Q: The target is Lysozyme M1 from Rhodobacterales: MFKKFAITAVLALVAACGAPSGTSVGPMIIGDSDPVRFSGKQPTSFAVRGMDAARFQTSVDWARAKAVGIEFVFLKATEGGDLKDIKFRDHWRGAGRAGVARGAYHFYYFCTDPATQARFFIQNVPRTKGSLPPVLDMEWNPFSPTCKRRPDGATVRAEMKVWMDIVEAHYGQRPIIYTTPRFYKENGLSAIKREEFWLRTTAKTPREAFPGQPWRFWQYTATGTLPGTPGAVDINAFNGSADDWAAWRARRSVQ

The starting minibinder is: MREAFAARAERLLRMYKTGKMSAASLRKALRPYFDFYHDLPPEARHLVKQVYERLDEEEEYRR

In silico complex, binder last:
């Protein structure tokens, strides 16, 4: 007698659970809570977009991120000679399971020699077949409690070369340089030739903020939104078509 | 105090973005948060860092 009523109640619960719409995860798009209108081609019109993340992204819904068009992620692995990002392993595995192309980045610390930092990155980032090239994150850290050193641009560029040479030798791929408008200009990074750049500029285009600088990735927002991922997310555009992305990945993936 | 810092920083940033506050005024209003950054809760530190990064870009665009 109660068994027939219980079966009916179970079917009703299944039907109720089958129709969520934006209530728990948000809209099924790559969104932005504070979008900027850029001059010319909008970053949202690039065929291939991705994210970057660190420990502040305490959780990521990788399946939904992939479903809405996140094709790649750069994940913070290390800073200086001794700081590991506590979310790196979880994010790395999660991105891999969801088929999001994954790369690791190192936040450069100006009070430790570049070779020590390169070895520390290598110790903490697996050489994973199909992964993206390592990234060297070059920016000032005004909040560092332990490092106030700001070397001149020639010294900065020499230290970058040491880190990049060691990391390239280990992974078989030349690292990508991530930087900001201020760091780039102050340190004469325009003098660096034949390297791929990932440029942060969230209110102006790369052409406006980095005149004459070729770029591979554009970090165009720090206020991005993804379904099922709480909080703000950095979103990036790849400079090219979907076919350009496939060709670039064939050349630049770690073996 | 944790949410008070975050809520204030968000309101000040909105005033800047809507033209009610200049970049210079925003930097002055946020100076205590920049000066005492390591005393802030983790959530507030992240927001303050994001605002600092945006101001740093905006100042460089104008130089």
């Amino acid at each position: 007698m109660f068994k027939k009523f219980a079966i009916t109640a179970v079917l009703a619960l299944v039907a109720a659970c089958g129709a969520p719409s934006g209530t728990s995860v948000g809209p099924m798009i790559i969104g932005d809570s504070d979008p900027v209108r850029f001059s010319g081609k909008q970053p949202t019109s690039f065929a291939v977009r991705g994210m970057d993340a660190a420990r502040f992204q305490t959780s990521v819904d990788w399946a939904r991120a992939k479903a809405v068009g996140i094709e790649f992620v750069f994940l913070k692995a290390t800073e200086g000679g001794d700081l590991k990002d506590i979310k790196f392993r979880d994010h790395w595995r999660g991105a891999g399971r969801a088929g999001v192309a994954r790369g690791a980045y190192h936040f450069y610390y100006f009070c430790t020699d570049p070779a020590t930092q390169a070895r520390f990155f290598i110790q903490n980032v697996p050489r994973t077949k199909g992964s993206l090239p390592p990234v060297l994150d070059m920016e000032w850290n005004p909040f560092s409690p332990t490092c106030k050193r700001r070397p001149d641009g020639a010294t900065v560029r020499a230290e970058m070369k040491v880190w990049m040479d060691i990391v390239e030798a280990h992974y078989g791929q030349r690292p990508i340089i991530y930087t900001t408008p201020r760091f780039y200009k102050e340190n004469g990074l325009s003098a660096i030739k034949r390297e791929e750049f990932w440029l942060r500029t969230t209110a102006k285009t790369p052409r406006e903020a980095f005149p004459g600088q070729p770029w591979r990735f554009w970090q165009y927002t720090a206020t991005g939104t993804l379904p099922g991922t709480p909080g703000a997310v950095d979103i990036n555009a790849f400079n090219g078509s979907a076919d350009d992305w496939a060709a670039w990945r064939a050349r630049r993936s770690v073996q | 105090m944790r949410e008070a810092f975050a809520a204030r920083a968000e309101r000040l940033l909105r005033m800047y973005k809507t033209g009610k506050m200049s970049a210079a005024s925003l930097r002055k209003a946020l100076r205590p948060y920049f000066d005492f950054y390591h005393d802030l809760p983790p959530e507030a530190r992240h927001l303050v860092k994001q605002v600092y990064e945006r101001l740093d870009e905006e100042e460089e665009y104008r130089r």

A: Every structure and binding effect here is computed, not measured.

Q: Round 1 is Thr18Ser/Ser25Glu, in the binder's first and second helices, where neither original residue steadily touches the target. Keep or toss?

A: Toss; predicted binding worsens. The pose shifts and binder Arg54 gains a salt bridge to target Asp34, but neither new residue makes steady contact, so the contacts don't explain the loss.

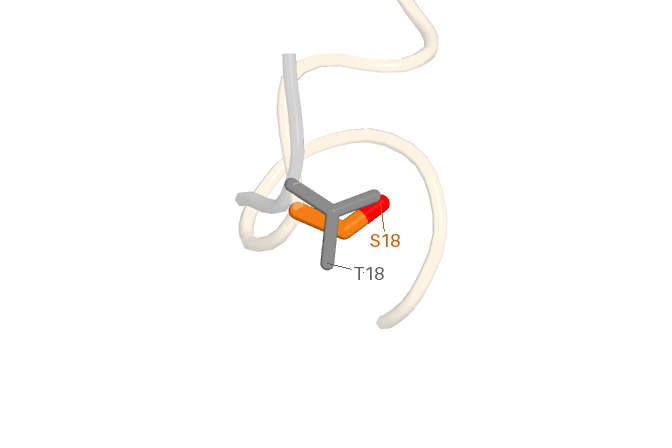
Thr18Ser, old binder overlaid on the new pose, with the old side chain gray, the new orange, and no target residues (otherwise blue) close enough to draw. Only one of the repeated predictions is pictured each time, with dashes for its possible hydrogen bonds; some don't hold up in repeat predictions, and the text doesn't count them.

Q: Round 2 is Phe34Leu/Glu60Phe. Binder Phe34 rests on target Phe143; Glu60 lies against target Pro181 and Arg182 and salt-bridges Lys185. Is it true that this variant binds more poorly?

A: Yes, as modelled. Both replacements still pack, but the Lys185 bridge disappears, as does binder Glu59's bridge to target Arg182. A bulky ring may suit this charged patch poorly, though either mutation could be responsible.

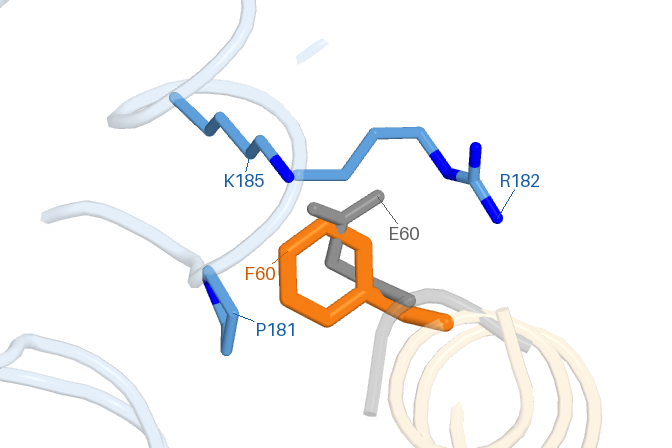
Glu60Phe with target Pro181, Arg182 and Lys185.

Q: Round 3 is Lys17Asn. This first-helix lysine salt-bridges target Asp34. Does binding go down?

A: Yes, the prediction goes down. Shorter, uncharged asparagine only grazes Asp34, suggesting that the charge pair helps.

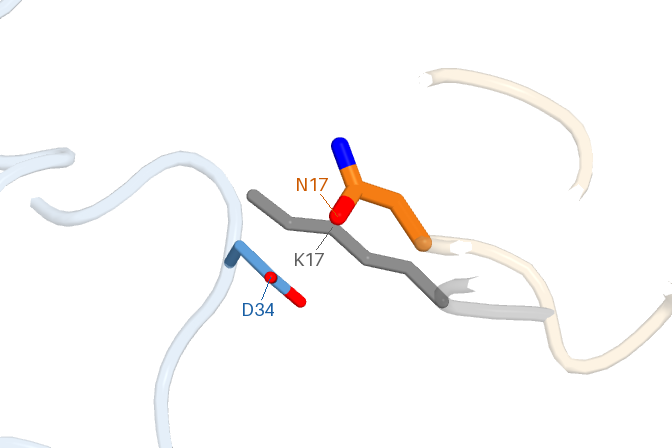
Lys17Asn near target Asp34, old binder overlaid on the new pose.

Q: Round 4 is His38Phe. The second-helix histidine hydrogen-bonds to target Phe143's backbone and leans on Pro145. True or false: this favors binding.

A: False; it is predicted to disfavor binding. Phenylalanine keeps the Pro145 contact but cannot make the hydrogen bond, a likely cost. The pose also shifts, separating binder Lys17 from target Asp34.

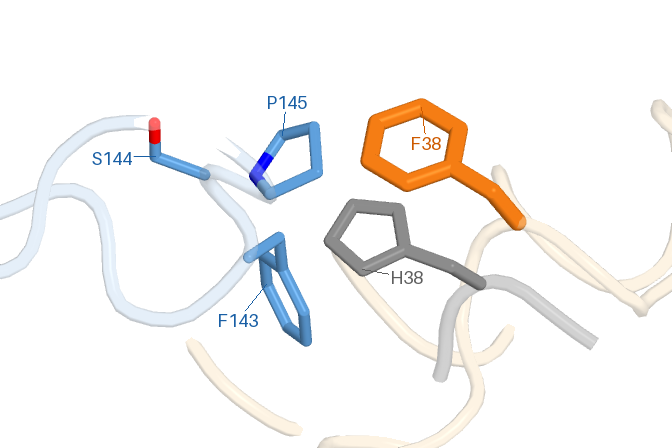
His38Phe with target Phe143, Ser144 and Pro145.

Q: Round 5 is Glu58Arg/Tyr61Phe, in the third helix. Glu58 brushes target Ala203; Tyr61 hydrogen-bonds to target Thr201 and the Thr202 and Ala203 backbone, and packs against Ala203, Lys204 and Ala209. An improvement?

A: No, a large predicted regression, with no reliable pose. Losing tyrosine's hydroxyl is a plausible cause, but the arginine could contribute.

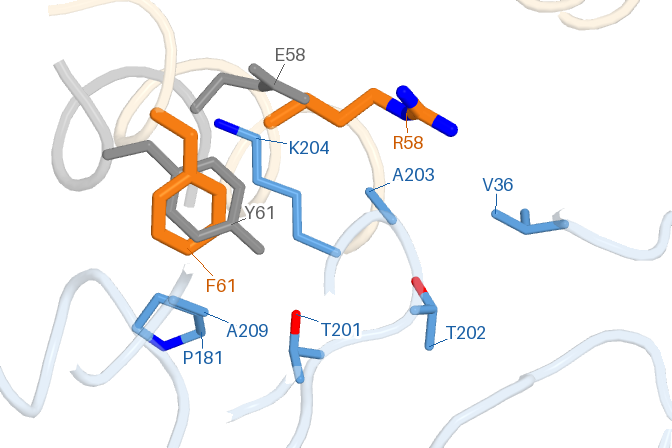
Tyr61Phe/Glu58Arg with target Thr201 through Lys204 and Ala209.

Q: Round 6 is Tyr37Arg/Tyr61Ser, replacing a binder ring on target Phe143 and the one beside target Thr201. Keep or toss?

A: Toss; computed binding worsens greatly, and the binder's placement becomes uncertain. Position 61 may need both ring and hydroxyl, though neither test changes it alone.

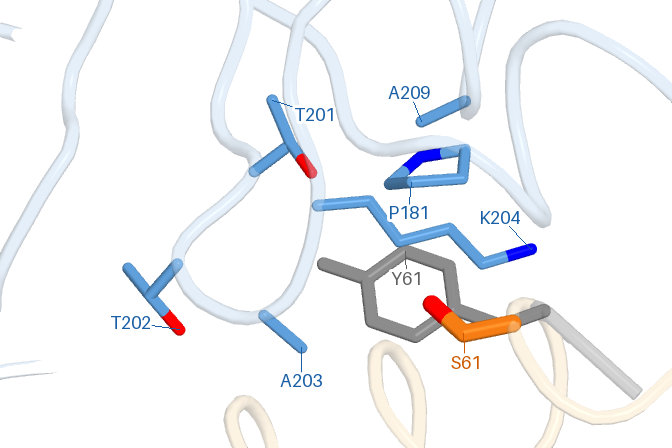
Tyr61Ser with target Pro181, Thr201 through Lys204, and Ala209.

Q: Round 7 is Glu60Val/Arg63Glu. Glu60 bridges to target Lys185, while the binder's terminal Arg63 sits near positive Arg182 and Lys185. Is this the poorer binder?

A: No, it is predicted to bind more strongly and becomes the working design. Val60 packs against target Pro181 and Arg182, and Glu63 takes over the Lys185 bridge. Turning repulsion into attraction probably helps, though the two mutations aren't separated.

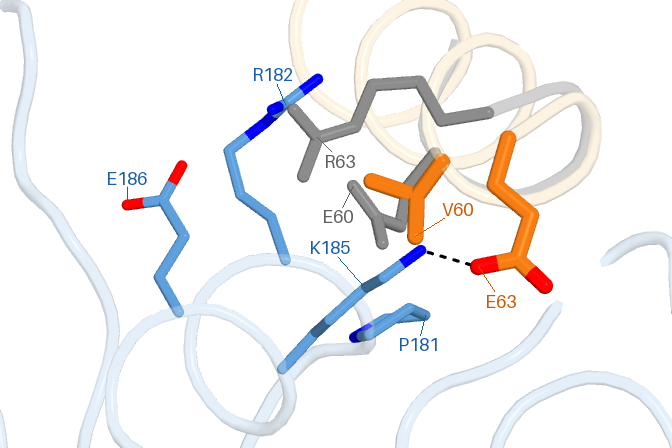
Glu60Val/Arg63Glu with target Pro181, Arg182, Lys185 and Glu186.

Q: Round 8 is Gln50Met/Tyr52Met, in the third helix. Gln50 hydrogen-bonds to target Ala222's backbone; Tyr52 covers target Pro142 and Phe143. Does binding go down?

A: Yes, it falls in the model. Met50 trades the hydrogen bond for contact with target Ala232, and Met52 keeps only Phe143. Either loss could matter.

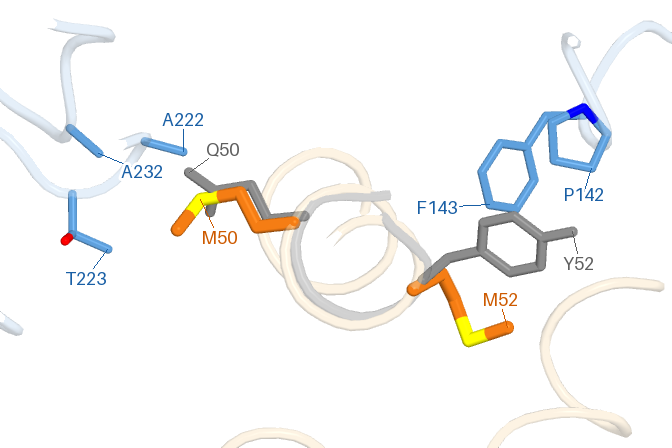
Gln50Met/Tyr52Met with target Pro142, Phe143, Ala222, Thr223 and Ala232.

Q: Round 9 is Glu43Val/Glu57Tyr, also in the third helix. Glu43 hardly meets target Phe56; Glu57 lies against target Pro181, salt-bridges Arg200 and hydrogen-bonds to Thr202's side chain and backbone. True or false: this favors binding.

A: False; predicted binding is far worse, without a trustworthy pose. Tyrosine probably cannot replace a carboxylate with so many partners, although Val43 isn't tested separately.

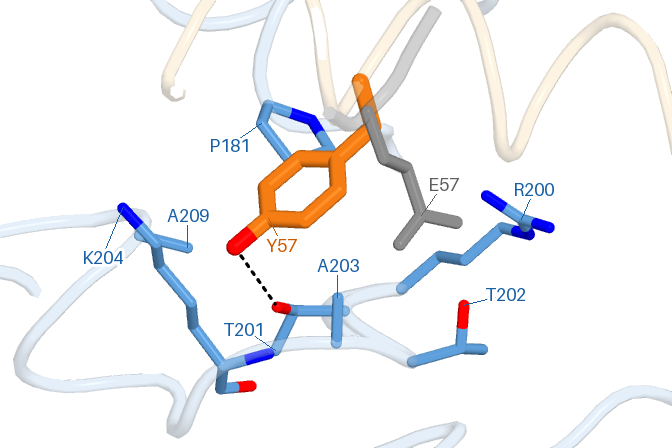
Glu57Tyr with target Pro181, Arg200 and Thr202.

Q: Round 10 is Ala7Leu/Phe34Tyr. Binder Ala7, in the first helix, has no steady target contact; Phe34 meets target Phe143. An improvement?

A: No; computed binding is about the same, so the working design stays. Leu7 makes no lasting contact, and Tyr34 preserves the aromatic packing while adding target Pro142.

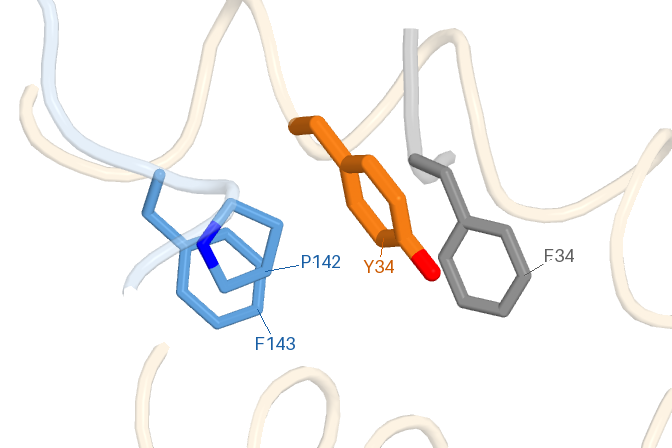
Phe34Tyr with target Pro142 and Phe143.

Q: Round 11 is His46Tyr/Glu58Leu, in the third helix. His46 rests on target Phe56, and Glu58 skims target Ala203. Keep or toss?

A: Either; predicted binding hardly moves, and the working design stands. Tyr46 keeps Phe56 and hydrogen-bonds to target Gln57, while Leu58 stays peripheral. Binder Gln50 loses its bond to target Ala222, perhaps offsetting the gain.

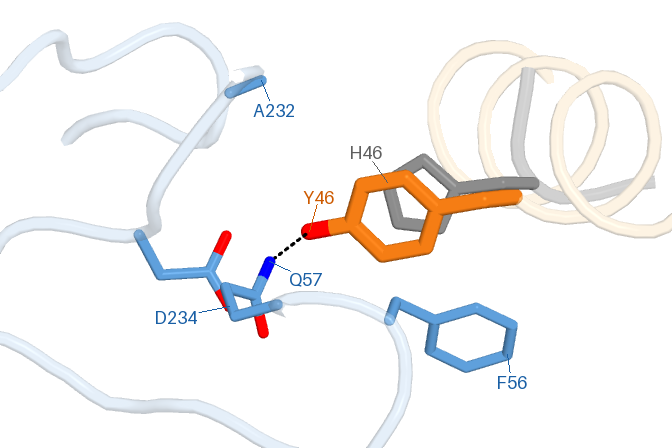
His46Tyr with target Phe56, Gln57, Ala232 and Asp234.

Q: Round 12 is Ala44Ser/Glu57Leu. Third-helix Ala44 has no regular target contact; Glu57 holds target Arg200 and Thr202. Is it true that this binds more poorly?

A: Yes, far more poorly by prediction, and no dependable pose emerges. Leucine offers neither charge nor hydrogen bonding, which again points toward position 57.

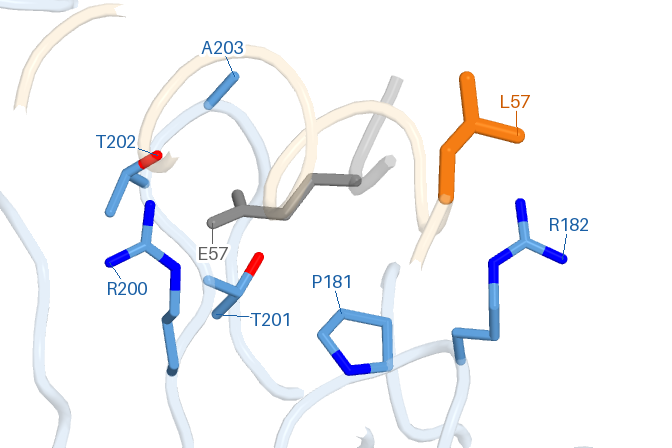
Glu57Leu near target Arg200 and Thr202, with the variant overlaid on the earlier pose.

Q: Round 13 is Leu13Phe/Pro42Leu, in the first helix and at the start of the third. Neither original residue consistently touches the target. Does binding go down?

A: No, predicted binding goes up, and both mutations join the working design. Leu42 packs against target Arg55 and Phe56, and binder His46 reaches target Ala232. The added hydrophobic contact is the likelier cause, though Phe13, still without steady contact, could act indirectly.

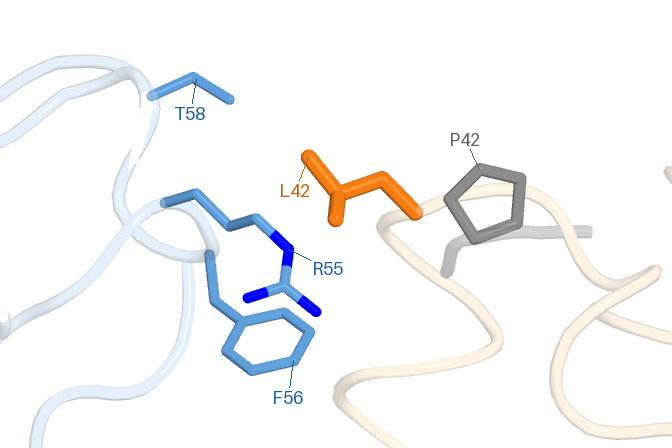
Pro42Leu with target Arg55, Phe56 and Thr58.

Q: Round 14 is Phe34Tyr alone, changing the binder ring on target Phe143. True or false: this favors binding.

A: False; modelled binding is essentially unaffected, so Phe34 stays. Tyrosine packs on the same partner, and its hydroxyl apparently adds little.

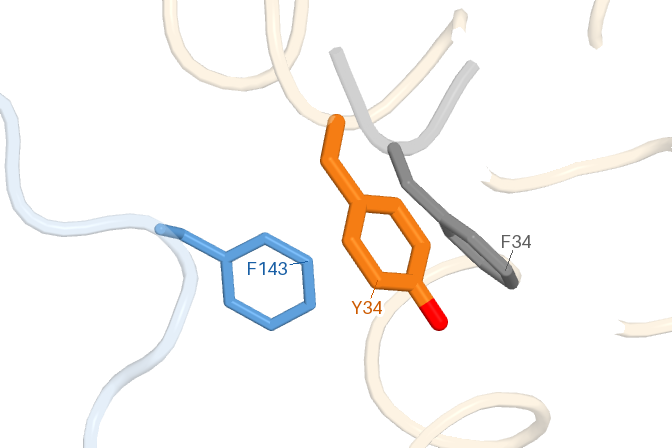
Phe34Tyr with target Phe143.

Q: Round 15 is His38Ser/Glu63Phe. His38 engages target Phe143's backbone and Pro145; Glu63 now bridges to both target Arg182 and Lys185. An improvement?

A: No, a predicted regression. Ser38 loses steady contact, Phe63 moves to target Pro142, and binder Glu59 and Val60 let go of target Arg182. Both mutations remove polar links, so either may be responsible.

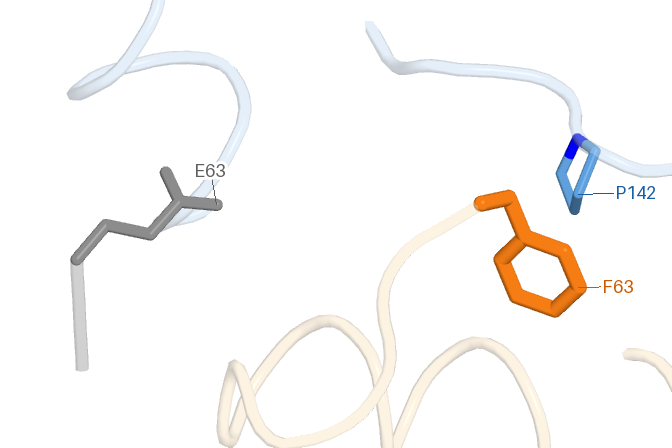
Glu63Phe near target Pro142, old binder overlaid on the new pose.

Q: Round 16 is Tyr37Ala/Glu57Ala, trimming the binder's side chains that meet target Phe143 and target Arg200 and Thr202, respectively. Keep or toss?

A: Toss; expected binding worsens sharply, with no convincing pose. Every Glu57 replacement has this result, suggesting an anchor, though each has a companion mutation and losing Tyr37's ring may also hurt.

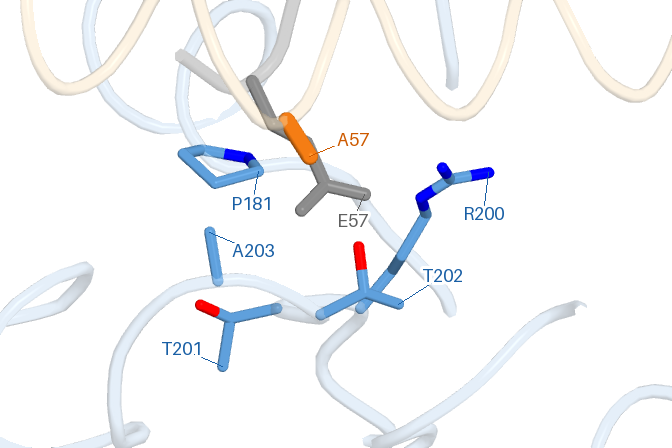
Glu57Ala with target Pro181 and Arg200 through Ala203.

Q: Round 17 is Glu53Asp. This third-helix glutamate packs against and salt-bridges target Arg200, but sits near negative Glu139. Is the variant a poorer binder?

A: No, predicted binding is comparable, and Glu53 stays. Shorter aspartate loses the bridge but keeps the packing and the nearby like charge, so this bridge seems dispensable.

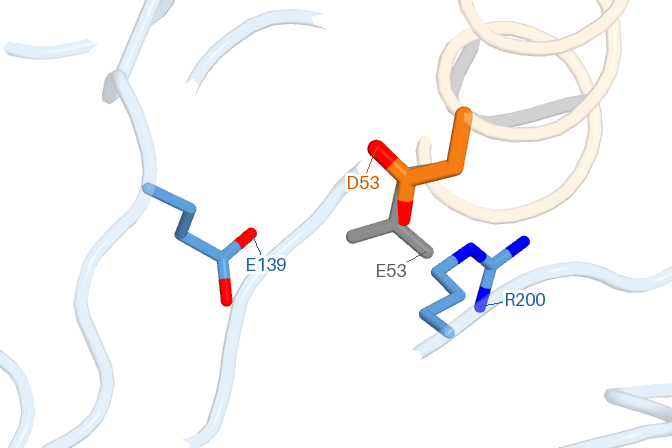
Glu53Asp with target Glu139 and Arg200.

Q: Round 18 is Gln50His, replacing the binder's hydrogen-bond partner for target Ala222's backbone. Does binding go down?

A: No, it rises in the prediction, and His50 is kept. It hydrogen-bonds to target Arg200 and packs on Ala222, while binder His46 takes up the Ala222 backbone bond and binder Lys49 bridges to target Glu139. A polar ring seems to combine packing with hydrogen bonding that methionine cannot supply.

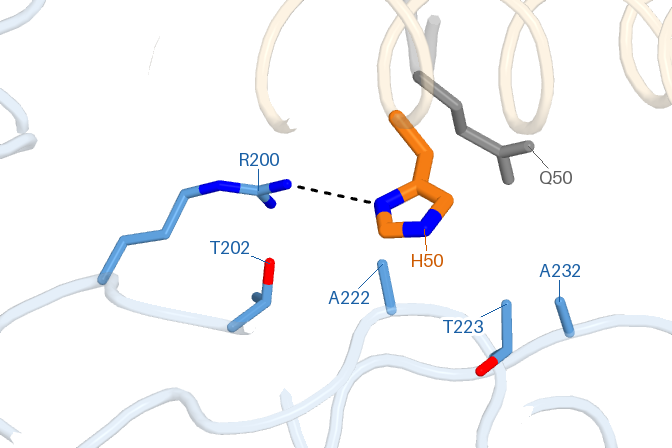
Gln50His with target Arg200, Thr202, Ala222, Thr223 and Ala232.

Q: Which design is best overall?

A: The one carrying Leu13Phe/Pro42Leu/Gln50His/Glu60Val/Arg63Glu, predicted to bind far better than the start, with a confidently modelled interface: MREAFAARAERLFRMYKTGKMSAASLRKALRPYFDFYHDLPLEARHLVKHVYERLDEEEVYRE

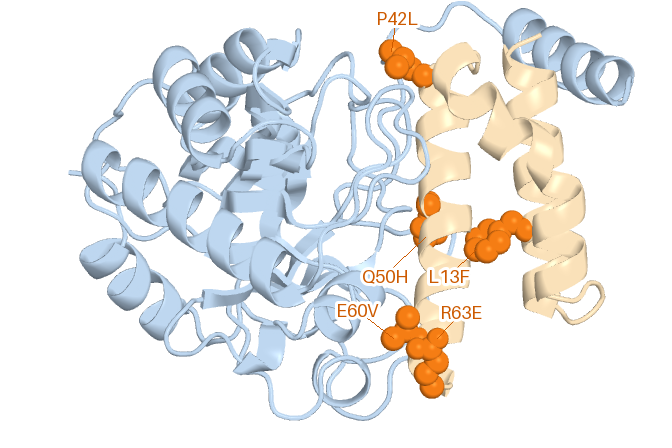
The final complex, target pale blue and binder pale orange, with side chains that differ from the start as orange spheres.

Q: What does this target want from a binder?

A: The predictions favor a third helix anchored by Glu57 at target Arg200 and Thr202, and by Tyr61 along target Thr201 through Lys204. Binder Asp56, Glu59 and Glu63 complement the positive Arg182 and Lys185 patch, with compact Val60 alongside. Aromatic residues at binder positions 34, 37 and 52 surround target Phe143, while His38 bonds to its backbone. Leu42 supplies hydrophobic packing at target Phe56, His50 a polar ring between target Arg200 and Ala222, and Lys17 a positive partner for target Asp34.

They disfavor replacing Glu57 or Tyr61, removing hydrogen bonding at 38 or 50, neutralizing Lys17, and putting positive charge or bulky rings beside target Arg182 and Lys185. Much of that evidence comes from paired mutations; only the effects at 17, 38 and 50 are shown by single changes.